# Mutations in a minibinder against CyaY

The target is the iron-sulfur cluster assembly protein CyaY from Burkholderia cenocepacia.

Target sequence: MSDTEYLARAEAVLAAVERTVDVANDGDHDIDLERNGSVLTLTFENGSKIIVNLQPPMKEVWIAAKAGGFHYRFIDGEWRDTRTGTEFFSALTDYATQQAGLPITFSA

Starting binder, the first template: SMSKEEERELKIKKYEKKMKELSDKINYLYKLLDENKDPEEKKRLDKQIDEGIKDYEEWEKKAPQ

Predicted structure:
Amino acid sequence: MSDTEYLARAEAVLAAVERTVDVANDGDHDIDLERNGSVLTLTFENGSKIIVNLQPPMKEVWIAAKAGGFHYRFIDGEWRDTRTGTEFFSALTDYATQQAGLPITFSA
Amino acid sequence: SMSKEEERELKIKKYEKKMKELSDKINYLYKLLDENKDPEEKKRLDKQIDEGIKDYEEWEKKAPQ
């Protein structure tokens, strides 16, 4: 995968995360978004955070959450955890739901 | 002698290792926060997590090209 293709696909992930949070905040959620370059930080009402960021040198997208640190590569049309194969948005859904205390579903 | 590609690969490995260390620190602090019931210690751990995130952001800016 080229650097240009990586950035386009990885930026789409951050955009999808931002879109989901914006929609959730129109409902029952109050999640703060802060973006600093390629680092997107979600802050939940209990003060806990999730970081989602791009890692261009490894062509990965990373999550740092209360549940742990996770690394994703684009494989067969999806972002998959390099250790477990778990799909990115499904995993983020689990981590964010736990930290928010309310269900939130992330999708592409 | 080391080629330009070998030099770049070495820089990427060092960067990956550093970023992994910073990420692991944040995750470890979260585990301590979950295990701790003392409100004052929780405040200290929260501050360390915030500082760890800032350190992570600063190091990410140093990504090899």
């Amino acid at each position: 995968m080229s650097d240009t293709e990586y950035l386009a696909r990885a930026e789409a992930v951050l955009a999808a995360v931002e879109r989901t949070v914006d929609v959730a905040n129109d409902g029952d959620h109050d999640i703060d978004l802060e973006r600093n370059g390629s680092v997107l930080t979600l802050t939940f009402e209990n003060g806990s955070k999730i970081i989602v960021n791009l890692q261009p040198p490894m062509k990965e997208v990373w999550i740092a959450a209360k549940a742990g640190g996770f690394h994703y590569r684009f494989i067969d049309g999806e972002w998959r955890d390099t250790r477990t194969g778990t799909e990115f948005f499904s995993a983020l859904t689990d981590y964010a739901t736990q930290q928010a205390g309310l269900p939130i579903t992330f999708s592409a | 002698s080391m080629s330009k590609e070998e030099e770049r690969e070495l820089k990427i490995k060092k960067y990956e290792k550093k970023m992994k260390e910073l990420s692991d620190k944040i995750n470890y602090l979260y585990k301590l926060l979950d295990e701790n019931k003392d409100p004052e210690e929780k405040k200290r751990l929260d501050k360390q997590i915030d500082e760890g995130i800032k350190d992570y952001e600063e190091w990410e800016k140093k990504a090899p090209q």

Every structure described here, and every gain, loss or neutral effect, is a computational estimate rather than a measurement.

Trial 1. Does M19F+D34E+E60D weaken or strengthen the binder's association with the target? Prediction: Weakens it. In the template's first helix, M19 rests against target W62 and D34 forms a salt bridge with target K66. In its second helix, E60 hydrogen-bonds to target S38. A rigid ring and two acids of altered length may fit these sites less well, but the variant has no reliable pose to show which is responsible.

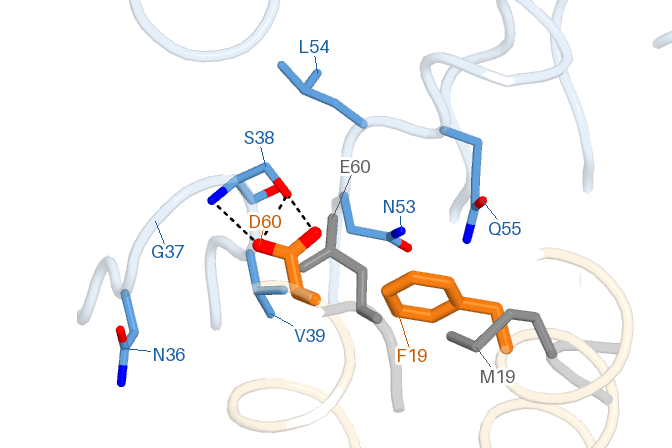
Binder mutations E60D and M19F near target S38, V39 and Q55, with old side chains gray, new ones orange and target residues blue. Only one of the repeated predictions is pictured each time, with dashes for its possible hydrogen bonds; the text counts only contacts that most of the models share.

Trial 2. Is the effect of Y15I+E60M+K61H on affinity positive, negative or null? Prediction: Strongly negative. Binder Y15, in the first helix, hydrogen-bonds to target Q55 and lies against P57 and M58. Isoleucine cannot make that bond, and methionine is a poor partner for target S38. Binder K61 only grazes target N36. The variant cannot be placed with confidence, so these remain possible causes.

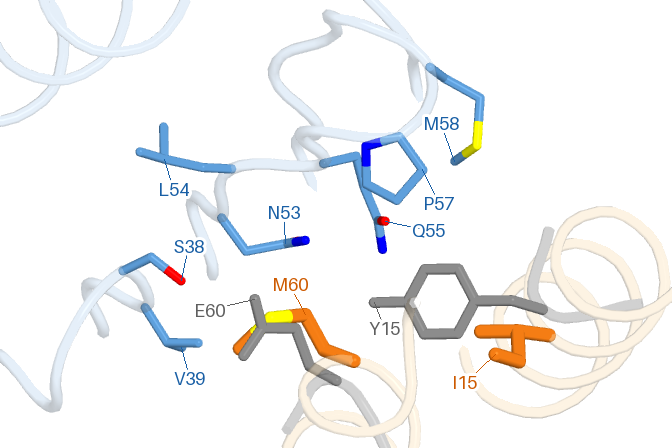
E60M and Y15I, with target S38, V39, Q55, P57 and M58.

Trial 3. Is there reason to worry that K20G might wreck binding? Prediction: No, it should enhance it. This first-helix position makes only glancing contact with target W62 before and after. Glycine usually destabilizes helices, and the contacts do not explain the gain. K20G joins the template.

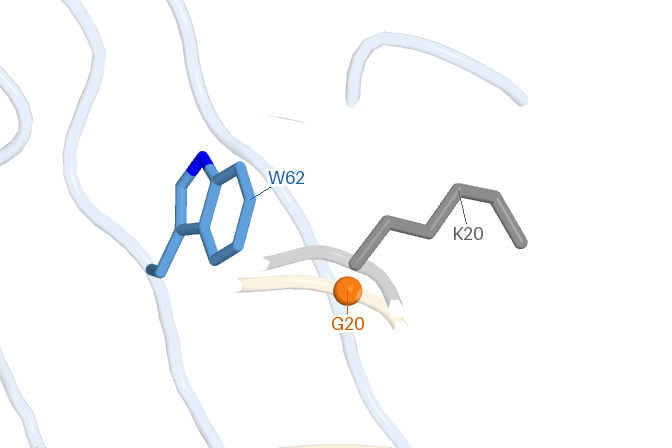
K20G, with target W62.

Trial 4. True or false: the N27W variant and the template bind about equally? Prediction: False; the variant binds worse. Binder N27, in the first helix, sits against target loop residue G68. Tryptophan instead meets target A64, A65 and K66, while binder Y30 loses its packing against target K49 and K66. The large ring may crowd its neighbor.

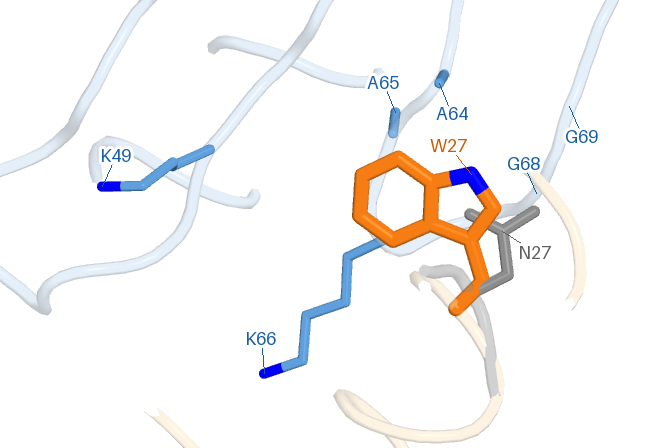
N27W, with target A64, A65, K66 and G68.

Trial 5. Would a Y30K+K54D+E57K variant lose grip on the target? Prediction: Yes, its grip would loosen greatly. Binder Y30 hydrogen-bonds to the backbone of target K49, binder E57 bonds to target N36, and binder K54 has no consistent partner. All three mutations alter charge, but with no dependable pose, none can be singled out.

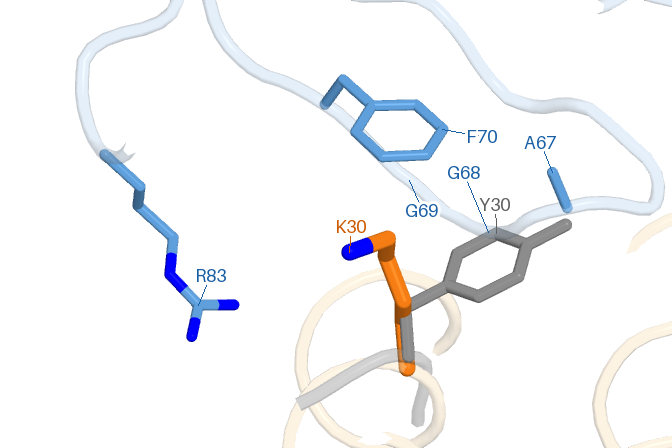
Y30K, with the old binder laid onto the new pose near target A67, G68, F70 and R83.

Trial 6. Could you advise whether Y56F+E57L+A63L weakens or strengthens the binder's grip? Prediction: Weakens it greatly. The second helix gives up the groups that hydrogen-bond to target N53 and N36, and binder A63, in a loop against target P57, becomes bulkier. Losing polar contacts may contribute, though no trustworthy pose emerges.

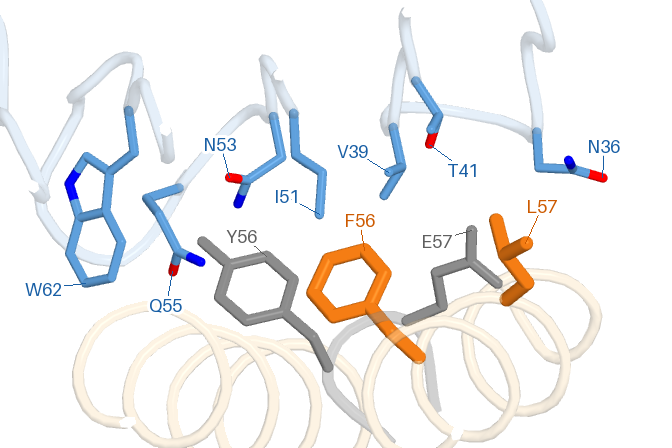
Y56F and E57L, with target N36, V39 and N53.

Trial 7. Does E57K+W59T+E60A weaken or strengthen the association? Prediction: Strengthens it greatly. Binder position 57 trades its hydrogen bond to target N36 for a salt bridge with target E34 and a bond to T41, while lying across V39 and I51. Lysine's greasy stem and charged tip seem suited to this mixed strand surface. Binder position 60 exchanges its bond to target S38 for a backbone bond to Q55, and position 59 has no lasting contact either way. The gain belongs to the set, and all three enter the template.

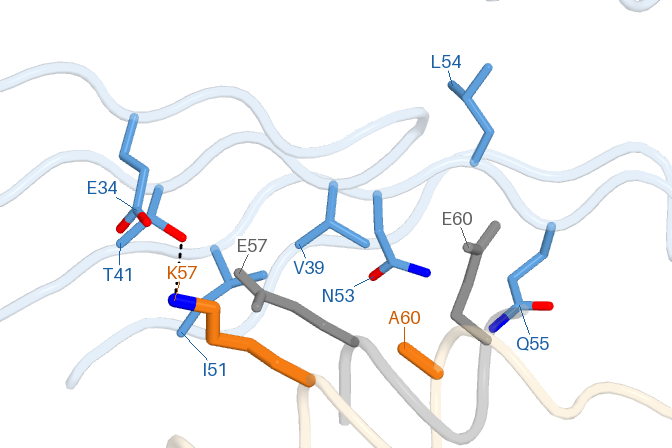
E57K and E60A, with target E34, V39, T41, I51 and Q55.

Trial 8. Is the effect of N27Y on affinity positive, negative or null? Prediction: About null. Binder N27 now hydrogen-bonds to the backbone of target K66 and A67. Tyrosine drops those bonds and leans on A67 and G68, while binder Y56 gains a bond to target N53. The changes may offset each other, and the template keeps N27.

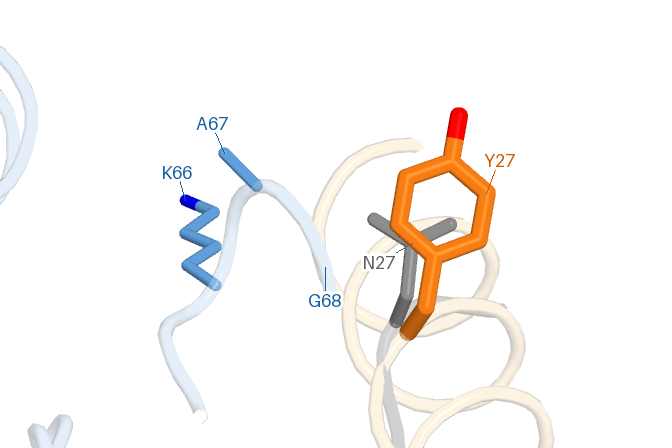
N27Y, with target K66, A67 and G68.

Trial 9. Should one fear that Y15M+S23N+I53V will harm binding? Prediction: Yes, binding is expected to worsen sharply. Binder Y15 bonds to target Q55 and touches M58 and W62, whereas methionine hardly reaches Q55. Binder position 23 stays at the fringe, and V53 keeps isoleucine's partners, target K49 and I51. Losing the tyrosine is the likeliest cause, though it is not tested alone.

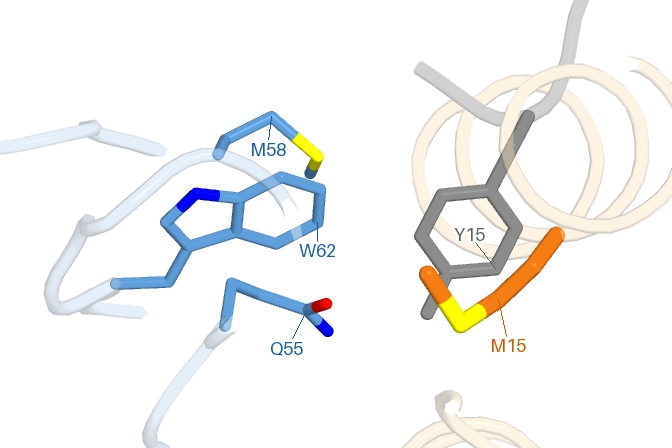
Y15M, with target Q55, M58 and W62.

Trial 10. True or false: the Y30R variant and the template bind about equally? Prediction: False; the variant binds far worse. Binder Y30 nestles against target S48 and K66 and bonds to the K49 backbone. Arginine may fail to replace those contacts, but its pose is too uncertain to tell.

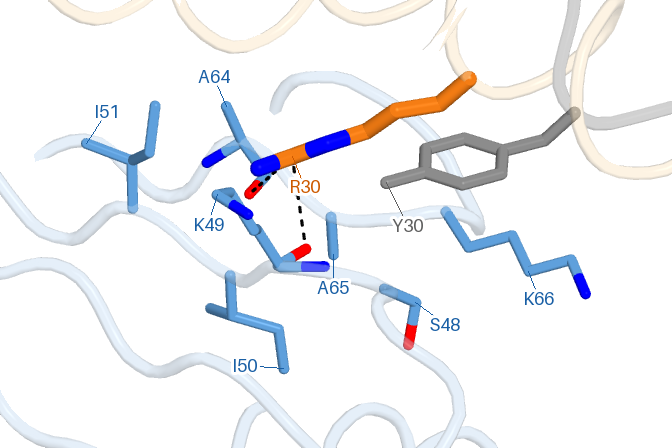
Y30R, with target S48, K49 and K66.

Trial 11. Would an E16L variant lose grip on the target? Prediction: No, its grip stays about the same. Leucine keeps this first-helix contact with target W62 and removes a negative charge near target E60. Elsewhere, binder K57 loses its salt bridge to target E34 and binder K61 its bond to target N36, perhaps canceling any relief. The template keeps E16.

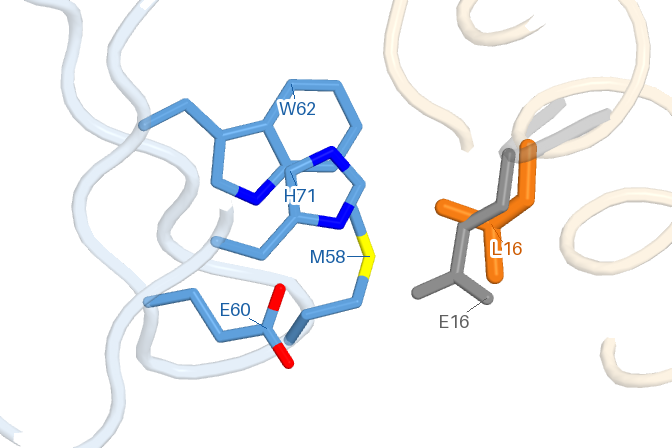
E16L, with target M58, E60 and W62.

Trial 12. Could you say whether K57L weakens or strengthens the grip? Prediction: Weakens it. Leucine still touches target I51 but loses the salt bridge to E34, the bond to T41 and the contact with V39. This single mutation suggests that hydrophobic packing alone cannot replace lysine's reach and charge.

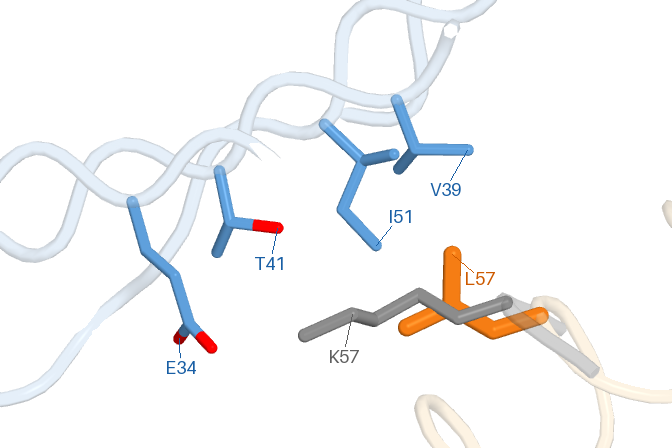
K57L, with target E34, V39, T41 and I51.

Trial 13. Does D34W weaken or strengthen the association? Prediction: Weakens it greatly. Binder D34 pairs with the positive charge of target K66, which tryptophan merely brushes. An uncharged ring appears to be a poor substitute for that salt bridge, although contacts also rearrange elsewhere.

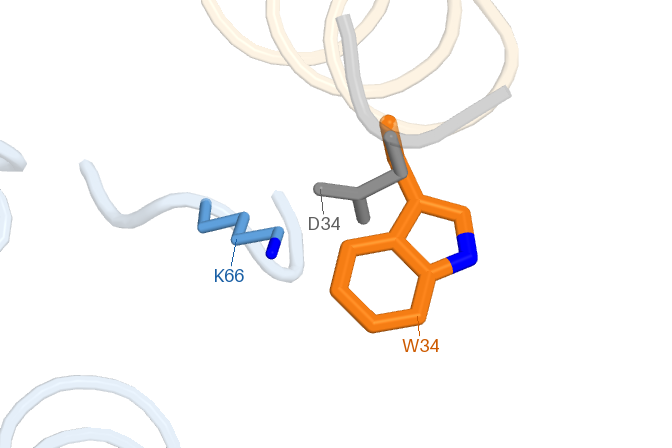
D34W, with target K66.

Trial 14. Is the effect of E16W+M19V+I53E on affinity positive, negative or null? Prediction: Strongly negative. Binder E16 and M19 both touch target W62, and binder I53 lies on target K49 and I51. Reshaping the first pair or putting a charge beside hydrophobic I51 could each be costly, but there is no credible pose to separate them.

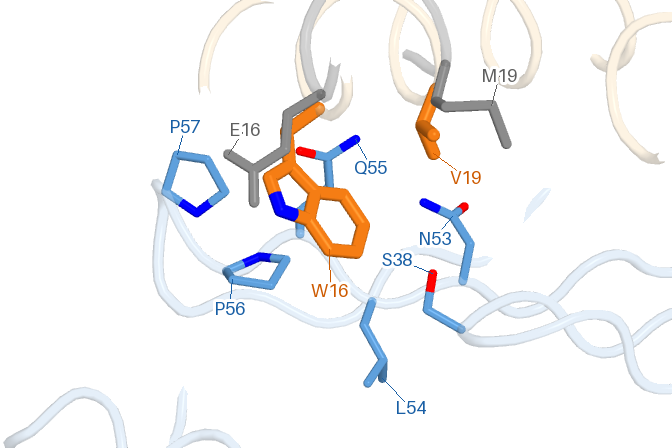
E16W and M19V, with the old binder laid onto the new pose near target N53, Q55 and P57.

Trial 15. Is Y30K cause for worry about binding? Prediction: No, it should enhance it. The binder shifts, and K30 rests on target A67 in place of tyrosine's contacts with S48, K49 and K66. Binder I12 and E16 reach target P57 and binder S23 bonds to target H71, while binder Y15 leaves target M58 and W62. Since arginine fares badly here, the new fit is a likelier explanation than charge alone. The loss in trial 5, which includes this mutation, may therefore reflect K54D or the earlier template. Y30K is kept.

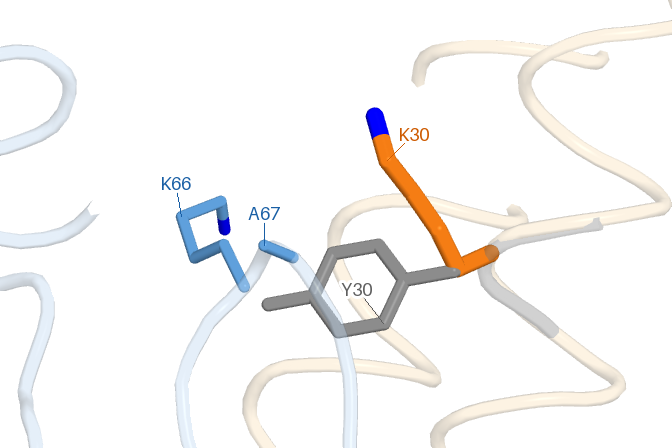
Y30K, with the old binder laid onto the new pose near target K66 and A67.

The best design overall is the trial 15 variant, carrying K20G+Y30K+E57K+W59T+E60A. It is predicted to bind far better than the start, and its interface is modeled with confidence.

Final sequence: SMSKEEERELKIKKYEKKMGELSDKINYLKKLLDENKDPEEKKRLDKQIDEGIKDYKETAKKAPQ

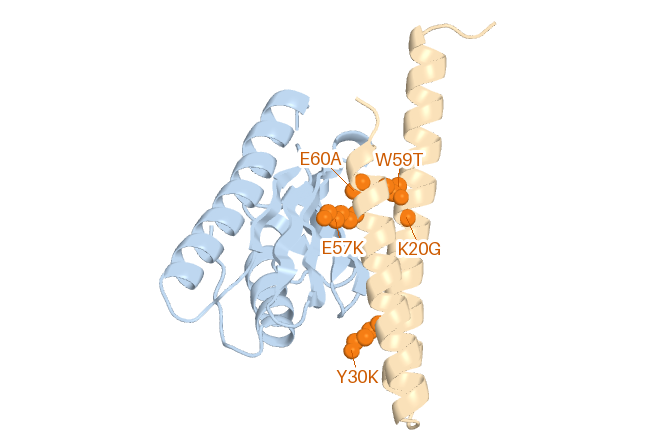
The final complex, with the target pale blue, the binder pale orange and side chains that differ from the start as orange spheres.

What does this target want from a binder? Along the target's strands, the predictions favor lysine at binder position 57, reaching over target I51 to E34, in combination with T59 and a small A60. Beside it, hydrophobic binder I53 covers target I51, and binder Y56 offers a ring to target W62 and a hydroxyl to N53. On the first helix, Y15 bonds to target Q55 and flexible M19 meets target W62. Support for these last four comes only from contacts and combined mutations.

At the target's K66 loop, the predictions favor lysine at binder position 30, asparagine or tyrosine at 27, and an acidic partner for target K66, supplied by binder D34 before the shift and by D46 and D50 after it. They also favor glycine at binder position 20, for unclear reasons. They disfavor tryptophan at 27 or 34, arginine at 30, leucine at 57, and the tested combinations that remove Y15 or Y56 or put a charge at 53.